How do you get a nanobody to hold on to a surface where oily and charged side chains sit side by side? Burying leucine and phenylalanine is usually favorable, but stripping water from a neighboring glutamate or lysine has a price. That is the problem posed by our target, a bacterial ester cyclase.

Here is the target: MTINEMKRLARQSLELWSSESSGRAEDVFAPDYLNHQEPAAAGGTKGVNLDGWKGIVAECHTAFSDFDVTILTQIAEGDMVATRWQFGATQTGEYLGHPPSGKRATWTGIQIDRFADGKISESWVDWDKYRLFKDLDFLD

And here is the starting nanobody: QLQLVESGGGLVQAGGSMRLSCAASGTDNLIIAGWHRQAPGKQRELVAKILEGHISYDDSVKGRFTISRDNTKNTVYLQMNSLKVEDTAVYYCAAADSQSLFTLYWGQGTQVTVSS

The two are predicted to dock like this:
Amino acid sequence: MTINEMKRLARQSLELWSSESSGRAEDVFAPDYLNHQEPAAAGGTKGVNLDGWKGIVAECHTAFSDFDVTILTQIAEGDMVATRWQFGATQTGEYLGHPPSGKRATWTGIQIDRFADGKISESWVDWDKYRLFKDLDFLD
Amino acid sequence: QLQLVESGGGLVQAGGSMRLSCAASGTDNLIIAGWHRQAPGKQRELVAKILEGHISYDDSVKGRFTISRDNTKNTVYLQMNSLKVEDTAVYYCAAADSQSLFTLYWGQGTQVTVSS
């Protein structure tokens, strides 16, 4: 795979979060895909497989509408791509015990993707929860 | 999968104290944990929460209730002091972990009854 092809698939994986997405996860992710939404904390948490990832996206869309994805920066080395992204969404459903607020939040994160056999086989994700919670007024 | 078990509810006289406990299992990292209550005929309301280490309280319980967390026991507590008849409700523990970014899990609830 070329660097440009890897960068394109990395963008597609993030664009699957968009409310207007018509893409398919199977076109982007390997069948044995493993997603690490957070670093291992005390006690360590195993990654989430592709079905689990799909579930997280579906749950996200029960709490948020008008979900936008913007790709900010991409770098690549070897079989990996790092993508800095921005998500924007409006809280139109219940989220973490908070009723729908109608507020819009914008937050950023980084996803690092490892490629194997022409697809994303593994990802690591870190993102700015503080910004999300502050924009929704959850910290008061 | 995250599971929550409350304990500590019961009958108490007005002015008394009670401590509720919520033991969490199936996770090693809670991003939010809190206590909600529902009085008869009322909507469920948030009482106290810890969100990524930030603590907040409903105005009606400030100064009387204290939420705390023991990470070694993966347990969340609600210390309730100076209890009033108006505090009578079913109290629910609610939490989410890092793997359940958009889903809040609930315990079964524990009855707190404050008698005059």

Every structure and outcome you will meet is computed, not measured. Residues are numbered sequentially along each chain, without an antibody numbering scheme. Mutations are always in the binder, and each variant is built on and compared with the best design so far, which I call the reference.

## Variant 1: position 54

Predicted binding with His54Ile worsens. In the starting design, this CDR2 histidine rests against the target's Leu139. Isoleucine might seem a natural partner for leucine, but the variant cannot be placed reliably on the target. Perhaps a flat, polar ring fits here better than a branched hydrocarbon.

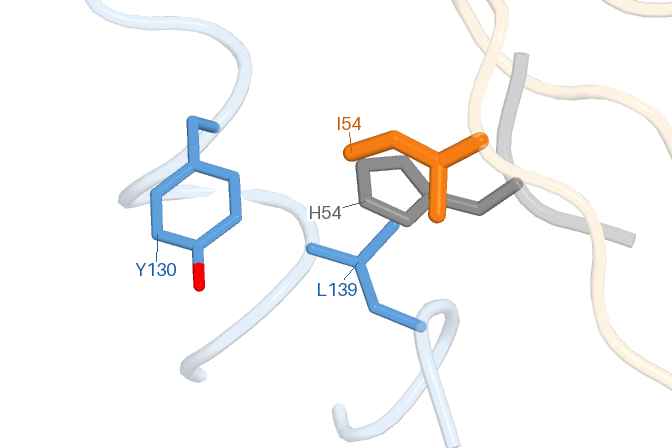
His54Ile near the target's Tyr130 and Leu139, with the old side chain in gray, the new one in orange and target residues in blue. The close-ups each come from a single predicted structure, whose polar contacts are dashed; a bond that most other predictions lack is treated as absent in the text.

## Variant 2: position 96

For Ala96Tyr, the prediction is weaker binding than the reference. The binder's alanine, in CDR3, only grazes the target's Leu96. Tyrosine offers much more surface, yet no dependable complex emerges, so there may be no room for a ring.

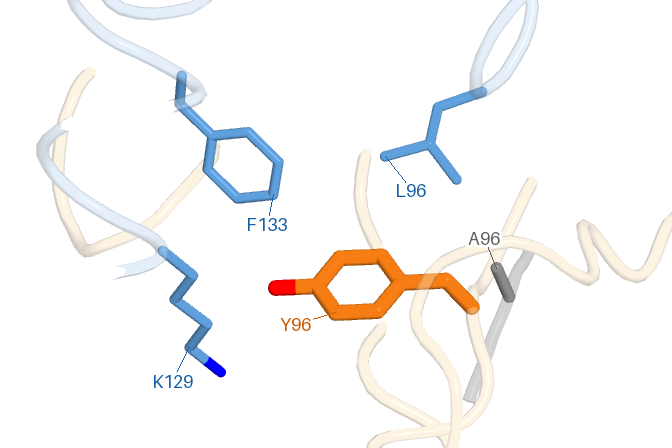
Ala96Tyr with the target's Leu96, Lys129 and Phe133.

## Variant 3: position 104

Introduce Leu104Gly and what you get is a steep decline in predicted binding. This CDR3 leucine lies against the target's Leu96, and with glycine the binding mode becomes uncertain. Losing the side chain probably both removes hydrophobic contact and loosens the backbone.

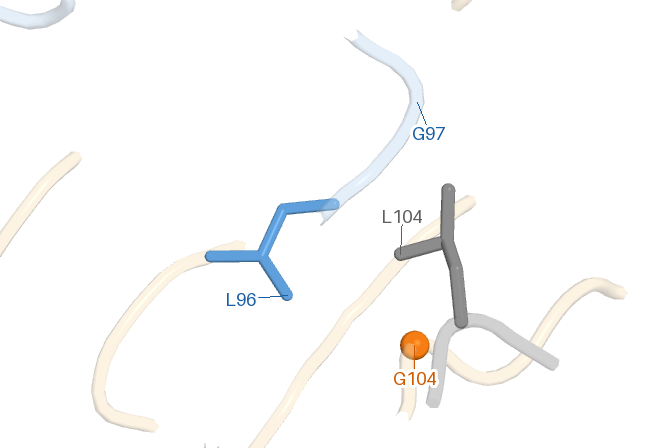
Leu104Gly beside the target's Leu96 and Gly97.

## Variant 4: positions 32, 54 and 101

The variant with Ile32Val, His54Trp and Leu101Asn is predicted to lower affinity greatly. In the reference, Ile32 meets the target's Leu96 and His54 its Leu139, while Leu101 touches its Trp127 and makes a backbone hydrogen bond to its Tyr95. The new contacts are uncertain. A polar amide may be a poor substitute for leucine, but we cannot divide the blame.

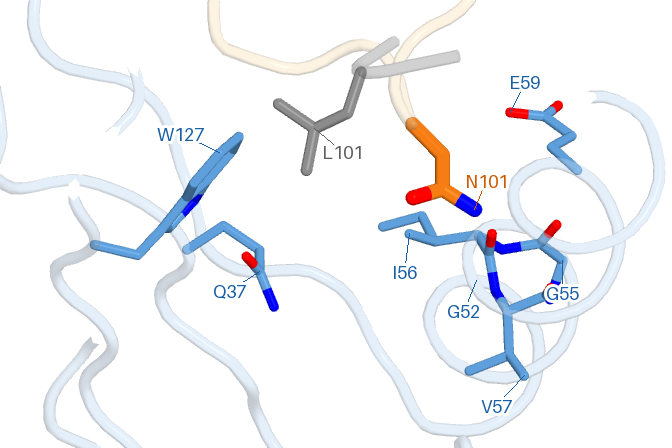
Leu101Asn, laid onto the reference pose, among the target's Gln37, Ile56, Glu59 and Trp127.

## Variant 5: positions 52 and 54

Computed against the reference, Glu52Gln with His54Trp is strongly negative for binding. The original residues contact the target's Phe133 and Leu139, respectively. We remove a charge and enlarge a ring, and no convincing arrangement results. His54Trp has now appeared in two large losses, though never alone.

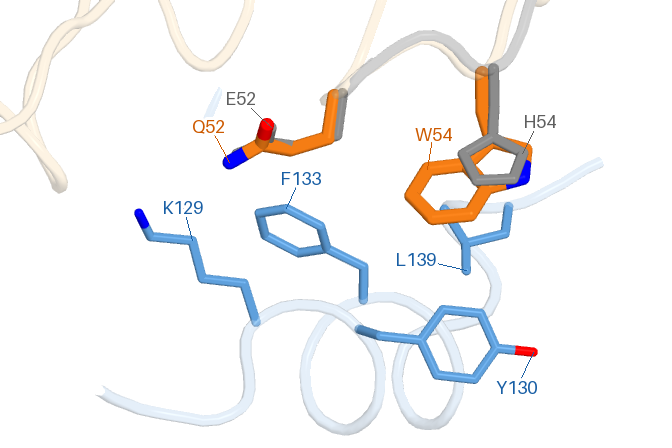
His54Trp and Glu52Gln with the target's Lys129, Tyr130, Phe133 and Leu139.

## Variant 6: positions 51, 52 and 98

Modelled binding with Leu51Tyr, Glu52Arg and Ser98Gln worsens. Leu51 normally nestles among the target's Phe133, Phe138 and Leu139, with Glu52 also on that Phe133 and Ser98 against the target's Glu38. Tyrosine might crowd the hydrophobic patch, or the charge reversal might be unwelcome. Without a trustworthy structure, both remain guesses.

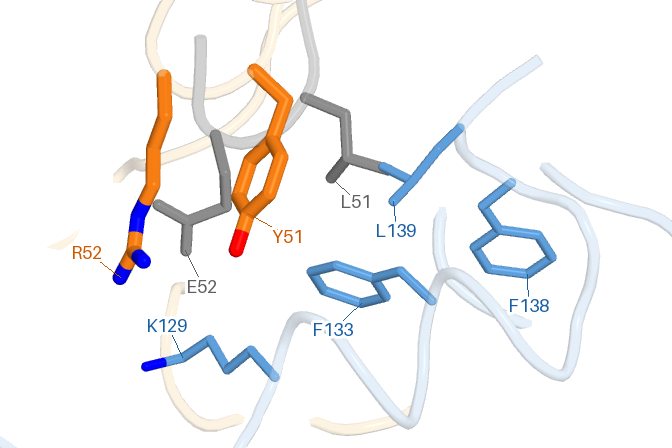
Leu51Tyr and Glu52Arg, overlaid on the reference pose, with the target's Lys129, Phe133, Phe138 and Leu139.

## Variant 7: positions 54 and 103

For His54Ile with Thr103Leu, the computed call is weakened binding. Besides replacing the histidine on the target's Leu139, we remove the hydroxyl with which Thr103 can hydrogen bond to the target's Glu59. The complex is poorly defined, and since His54Ile already loses alone, we learn little about that bond's value.

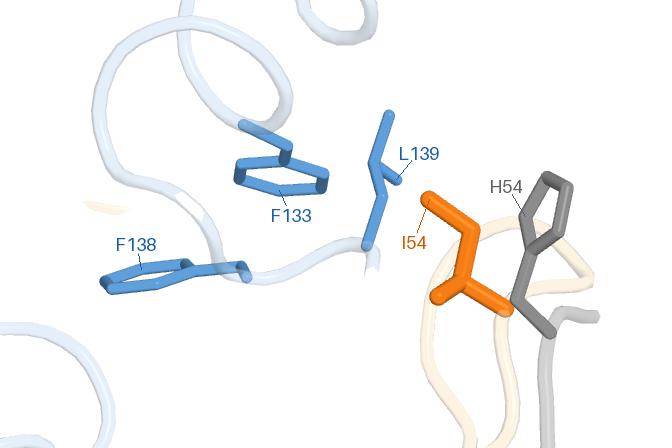
His54Ile beside the target's Phe133, Phe138 and Leu139.

## Variant 8: positions 28 and 51

Bring in Asp28Gly and Leu51Thr, and you get a large drop in expected binding. Asp28, in CDR1, merely brushes the target's Ala42 and Gly44, whereas Leu51 sits on its Phe133, Phe138 and Leu139. I suspect that small, polar threonine covers this oily patch badly, but the mutations come together and leave no clear geometry to inspect.

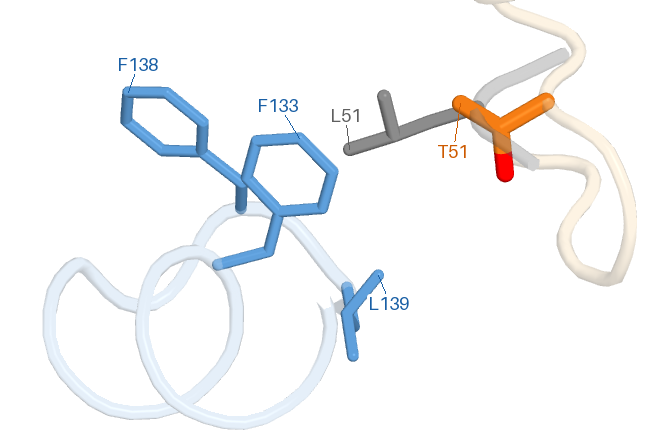
Leu51Thr, superimposed on the reference pose, with the target's Phe133, Phe138 and Leu139.

## Variant 9: position 32

Ile32Trp is predicted to be affinity-lowering. The CDR1 isoleucine leans on the target's Leu96, and with tryptophan the nanobody finds no well-defined placement. Both residues are hydrophobic, so the likely difficulty is the size or shape of the indole.

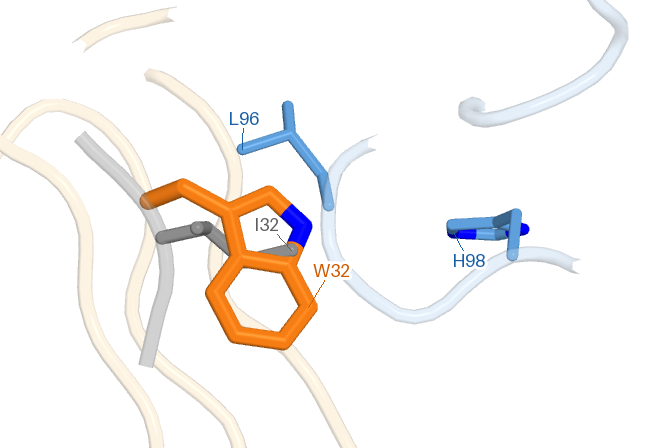
Ile32Trp near the target's Leu96 and His98.

## Variant 10: positions 51, 99 and 103

Set against the reference, Leu51Val, Gln99Leu and Thr103Tyr compute as negative for binding. Valine shortens the side chain on the target's Phe133 patch. Gln99 had touched the target's Thr45 and Val48 and hydrogen bonded to its Lys46 backbone, a bond leucine's side chain cannot make. Thr103 had bonded to the target's Glu59. The resulting structure is too uncertain to single out a cause.

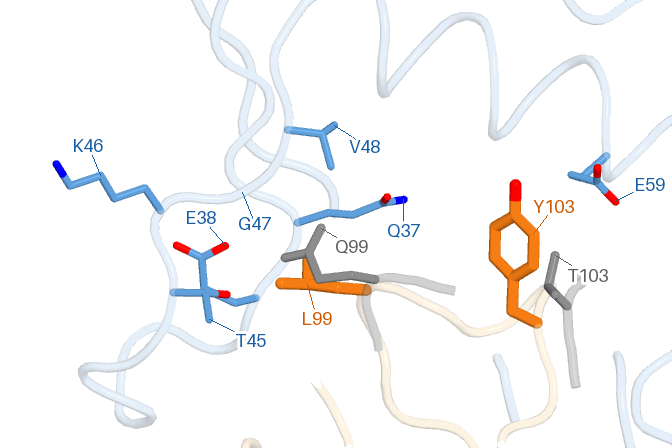
Gln99Leu and Thr103Tyr with the target's Thr45, Lys46, Val48 and Glu59.

## Variant 11: positions 28 and 101

Predicted binding with Asp28Ser and Leu101Pro improves. Position 28 still only skims the target. Pro101 settles against the target's Ile56, where leucine had contacted its Trp127 and Tyr95. Elsewhere, Ile31 reaches the target's Leu96 and Glu52 forms a salt bridge with its Lys129, while Leu51 loses the target's Leu139 and Thr103 its hydrogen bond.

Proline restricts the backbone and may hold CDR3 in a useful shape, although it is not tested alone. Both mutations go into the new reference.

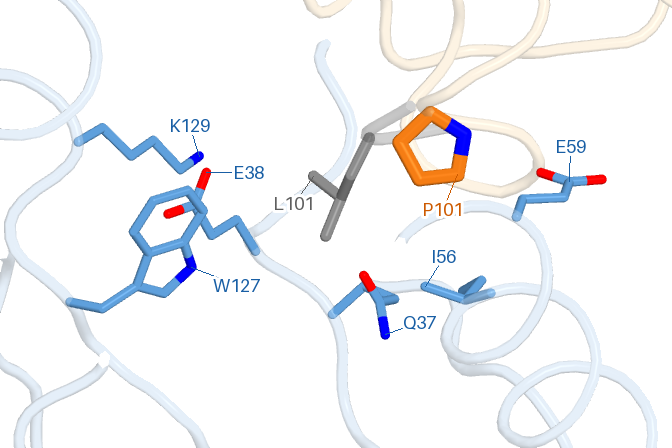
Leu101Pro among the target's Gln37, Ile56, Glu59 and Trp127.

## Variant 12: positions 56 and 102

For Ser56Asn with Phe102Tyr, the prediction is much weaker binding. The binder's Ser56 hardly reaches the target's Asp140, but Phe102 is surrounded by its Glu59, Cys60, Ala63, Phe64 and Tyr95. An added hydroxyl could clash there or be buried without a partner. That is an inference, since this double mutant gives no credible bound arrangement.

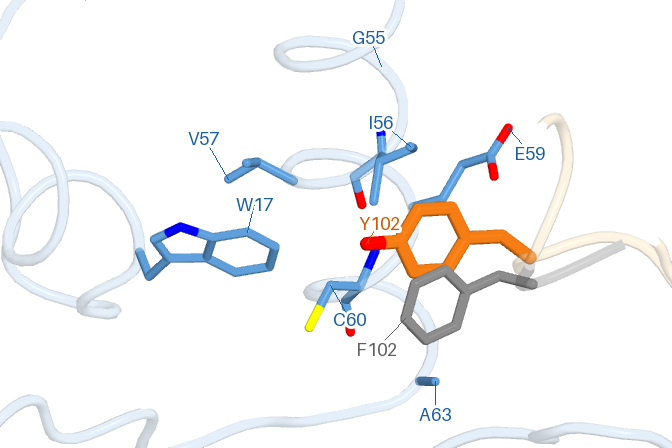
Phe102Tyr, laid onto the reference pose, with the target's Trp17, Ile56, Glu59, Cys60 and Ala63.

## Variant 13: positions 31, 52 and 103

Introduce Ile31Phe, Glu52Leu and Thr103Tyr, and you get a large improvement in modelled binding. Phe31 keeps isoleucine's contact with the target's Leu96 and extends to its Lys129 and Phe133. Leu52 gives up the salt bridge but lies along the target's Lys129, Tyr130 and Phe133. Remember that most of a lysine side chain is hydrocarbon. Tyr103 presses against the target's Glu59, which threonine was scarcely reaching.

The binder's His36, Lys49 and Leu51 also gain packing, against the target's Gly97, His98 and Leu139, respectively. Broader nonpolar coverage plausibly explains the gain, but credit belongs to the trio, and all three are carried forward.

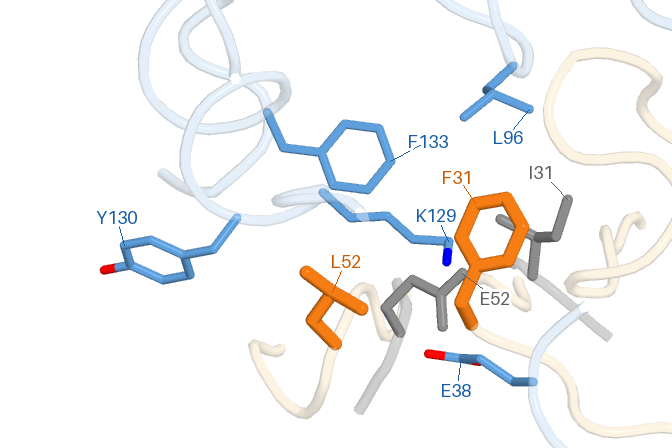
Glu52Leu and Ile31Phe with the target's Leu96, Lys129, Tyr130 and Phe133.

## Variant 14: position 28

Ser28Asp is predicted to be roughly affinity-preserving. Neither residue keeps a consistent contact with the target, and the reference retains serine. This reversal suggests that the proline was the useful half of variant 11.

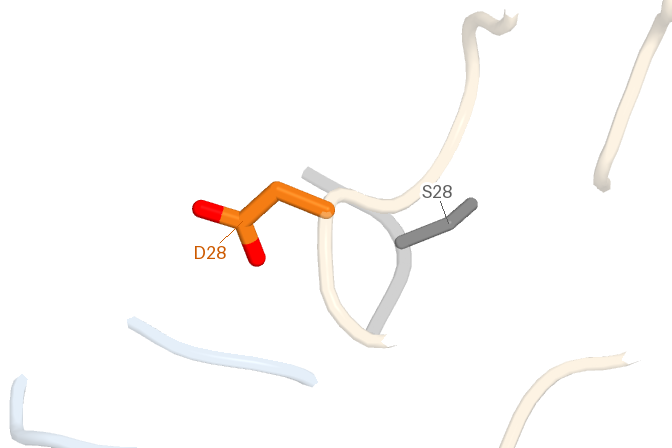
Ser28Asp, with no target residue close enough to be drawn.

## Variant 15: position 104

Computed against the reference, Leu104Ile is strongly negative for binding. Leucine sits on the target's Leu96, while its isomer leaves the complex unresolved. Isoleucine branches closer to the backbone, so this result, together with glycine's, suggests that the position depends on leucine's particular shape.

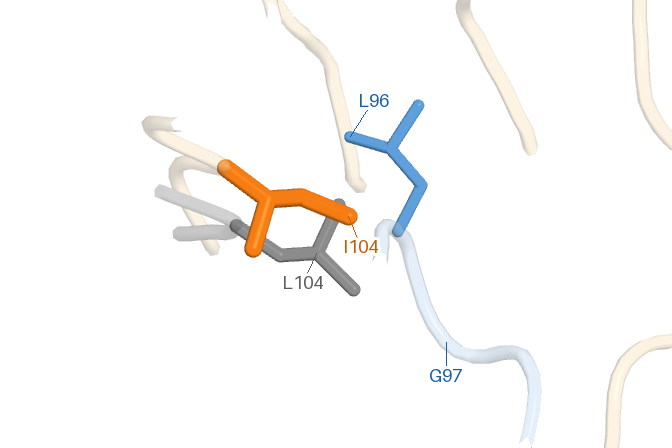
Leu104Ile beside the target's Leu96 and Gly97.

## Variant 16: positions 31 and 49

Expected binding with Phe31Ile and Lys49Asn worsens sharply. Ile31 keeps the target's Lys129 but lets go of its Leu96 and Phe133. Asn49 still hydrogen bonds to the target's His98, yet loses lysine's packing there and its bond to the target's Phe138 backbone. Ser98 also loses a hydrogen bond to the target's Glu38. Both replacements seem too short to span their neighbors, though their costs cannot be separated.

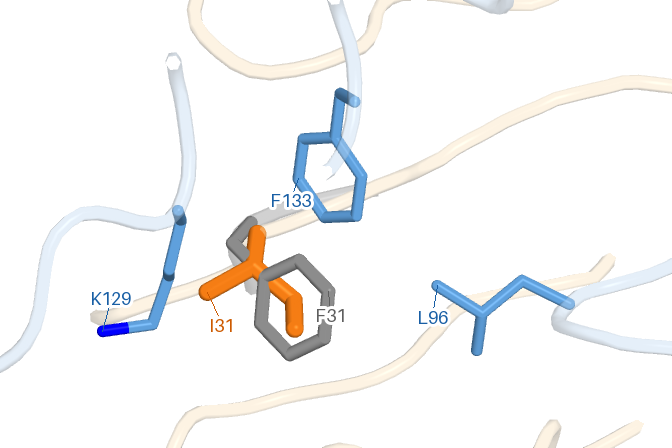
Phe31Ile with the target's Leu96, Lys129 and Phe133.

## Variant 17: positions 98 and 103

For Ser98Val with Tyr103Trp, the computed call is greatly weakened binding. Valine lacks serine's hydrogen bond to the target's Glu38 and instead bonds through its backbone to the target's Lys129. Position 103 moves from the target's Glu59 to its Leu96.

The whole nanobody shifts. Ile32 picks up the target's Lys129 and Phe133, and His54 bonds to its Leu139 backbone, but Phe31 comes away from its partners. The new contacts apparently fail to repay that loss.

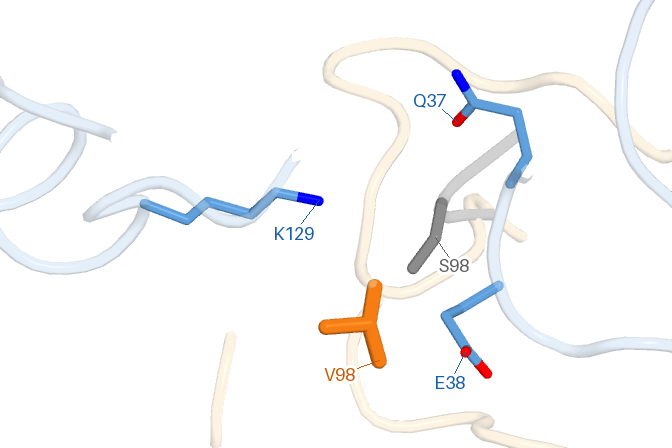
Ser98Val near the target's Gln37, Glu38 and Lys129.

## Variant 18: position 32

Make the mutation Ile32Leu and you get an improvement in predicted binding. Leucine contacts the target's Leu96, just as isoleucine did, and the binder's Asn29 now touches the target's Glu38. The contacts say little about why. Moving the branch outward may refine the fit without tryptophan's bulk. We keep the leucine.

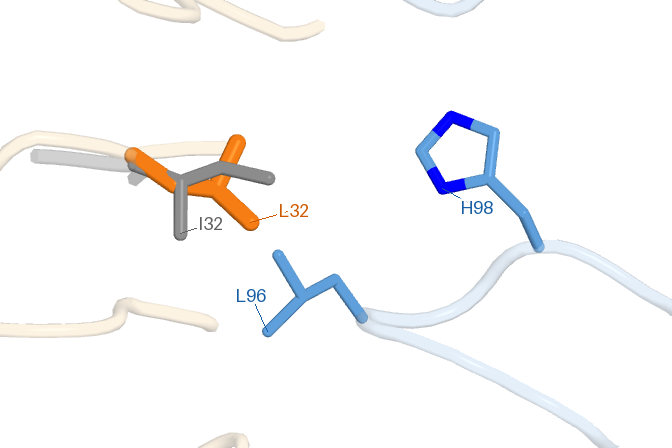
Ile32Leu beside the target's Leu96 and His98.

## What this target wants

Variant 18 is the best design overall, with far better predicted binding than the start. It carries Asp28Ser, Ile31Phe, Ile32Leu, Glu52Leu, Leu101Pro and Thr103Tyr.

Here is its sequence: QLQLVESGGGLVQAGGSMRLSCAASGTSNLFLAGWHRQAPGKQRELVAKILLGHISYDDSVKGRFTISRDNTKNTVYLQMNSLKVEDTAVYYCAAADSQSPFYLYWGQGTQVTVSS

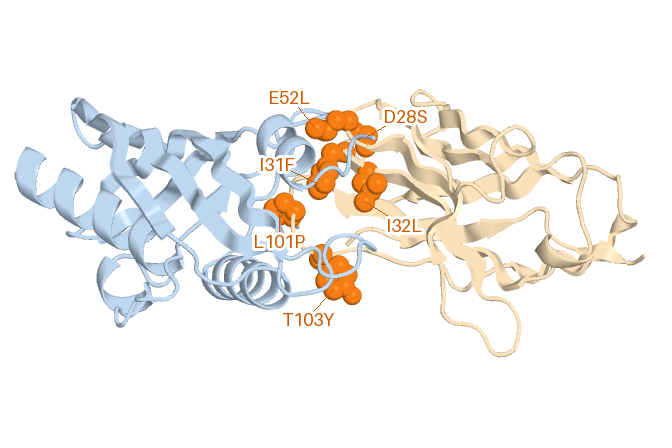
The whole final complex, with the target in pale blue, the binder in pale orange and side chains that differ from the start as orange spheres.

The predictions favor closely fitted hydrophobic side chains. Around the target's Leu96, that means leucine at binder positions 32 and 104, both supported by single mutations. Around the target's Phe133, it means Phe31, Leu51 and Leu52, although that evidence comes from combined mutations. In CDR3, they favor Pro101, which in the final complex meets the target's Ile56 and Trp127 and bonds through its backbone to the target's Tyr95. Next door, Phe102 fills a pocket lined by the target's Trp17, Ile56, Glu59, Cys60, Phe64 and Tyr95.

Around that core, the favored design keeps polar residues: Lys49 spanning the target's His98 and Phe138 backbone, His54 on its Leu139, Ser98 by its Glu38 and Tyr103 on its Glu59. Binder position 28 accepts serine or aspartate.

What should you avoid in the binder? The predictions argue against large rings at 32 and 96, isoleucine at 54, and glycine or isoleucine at 104. Less directly, they disfavor replacing Leu51, shortening Phe31 or Lys49, and adding a hydroxyl to Phe102. On this surface, even the choice between leucine and isoleucine can change predicted binding a great deal.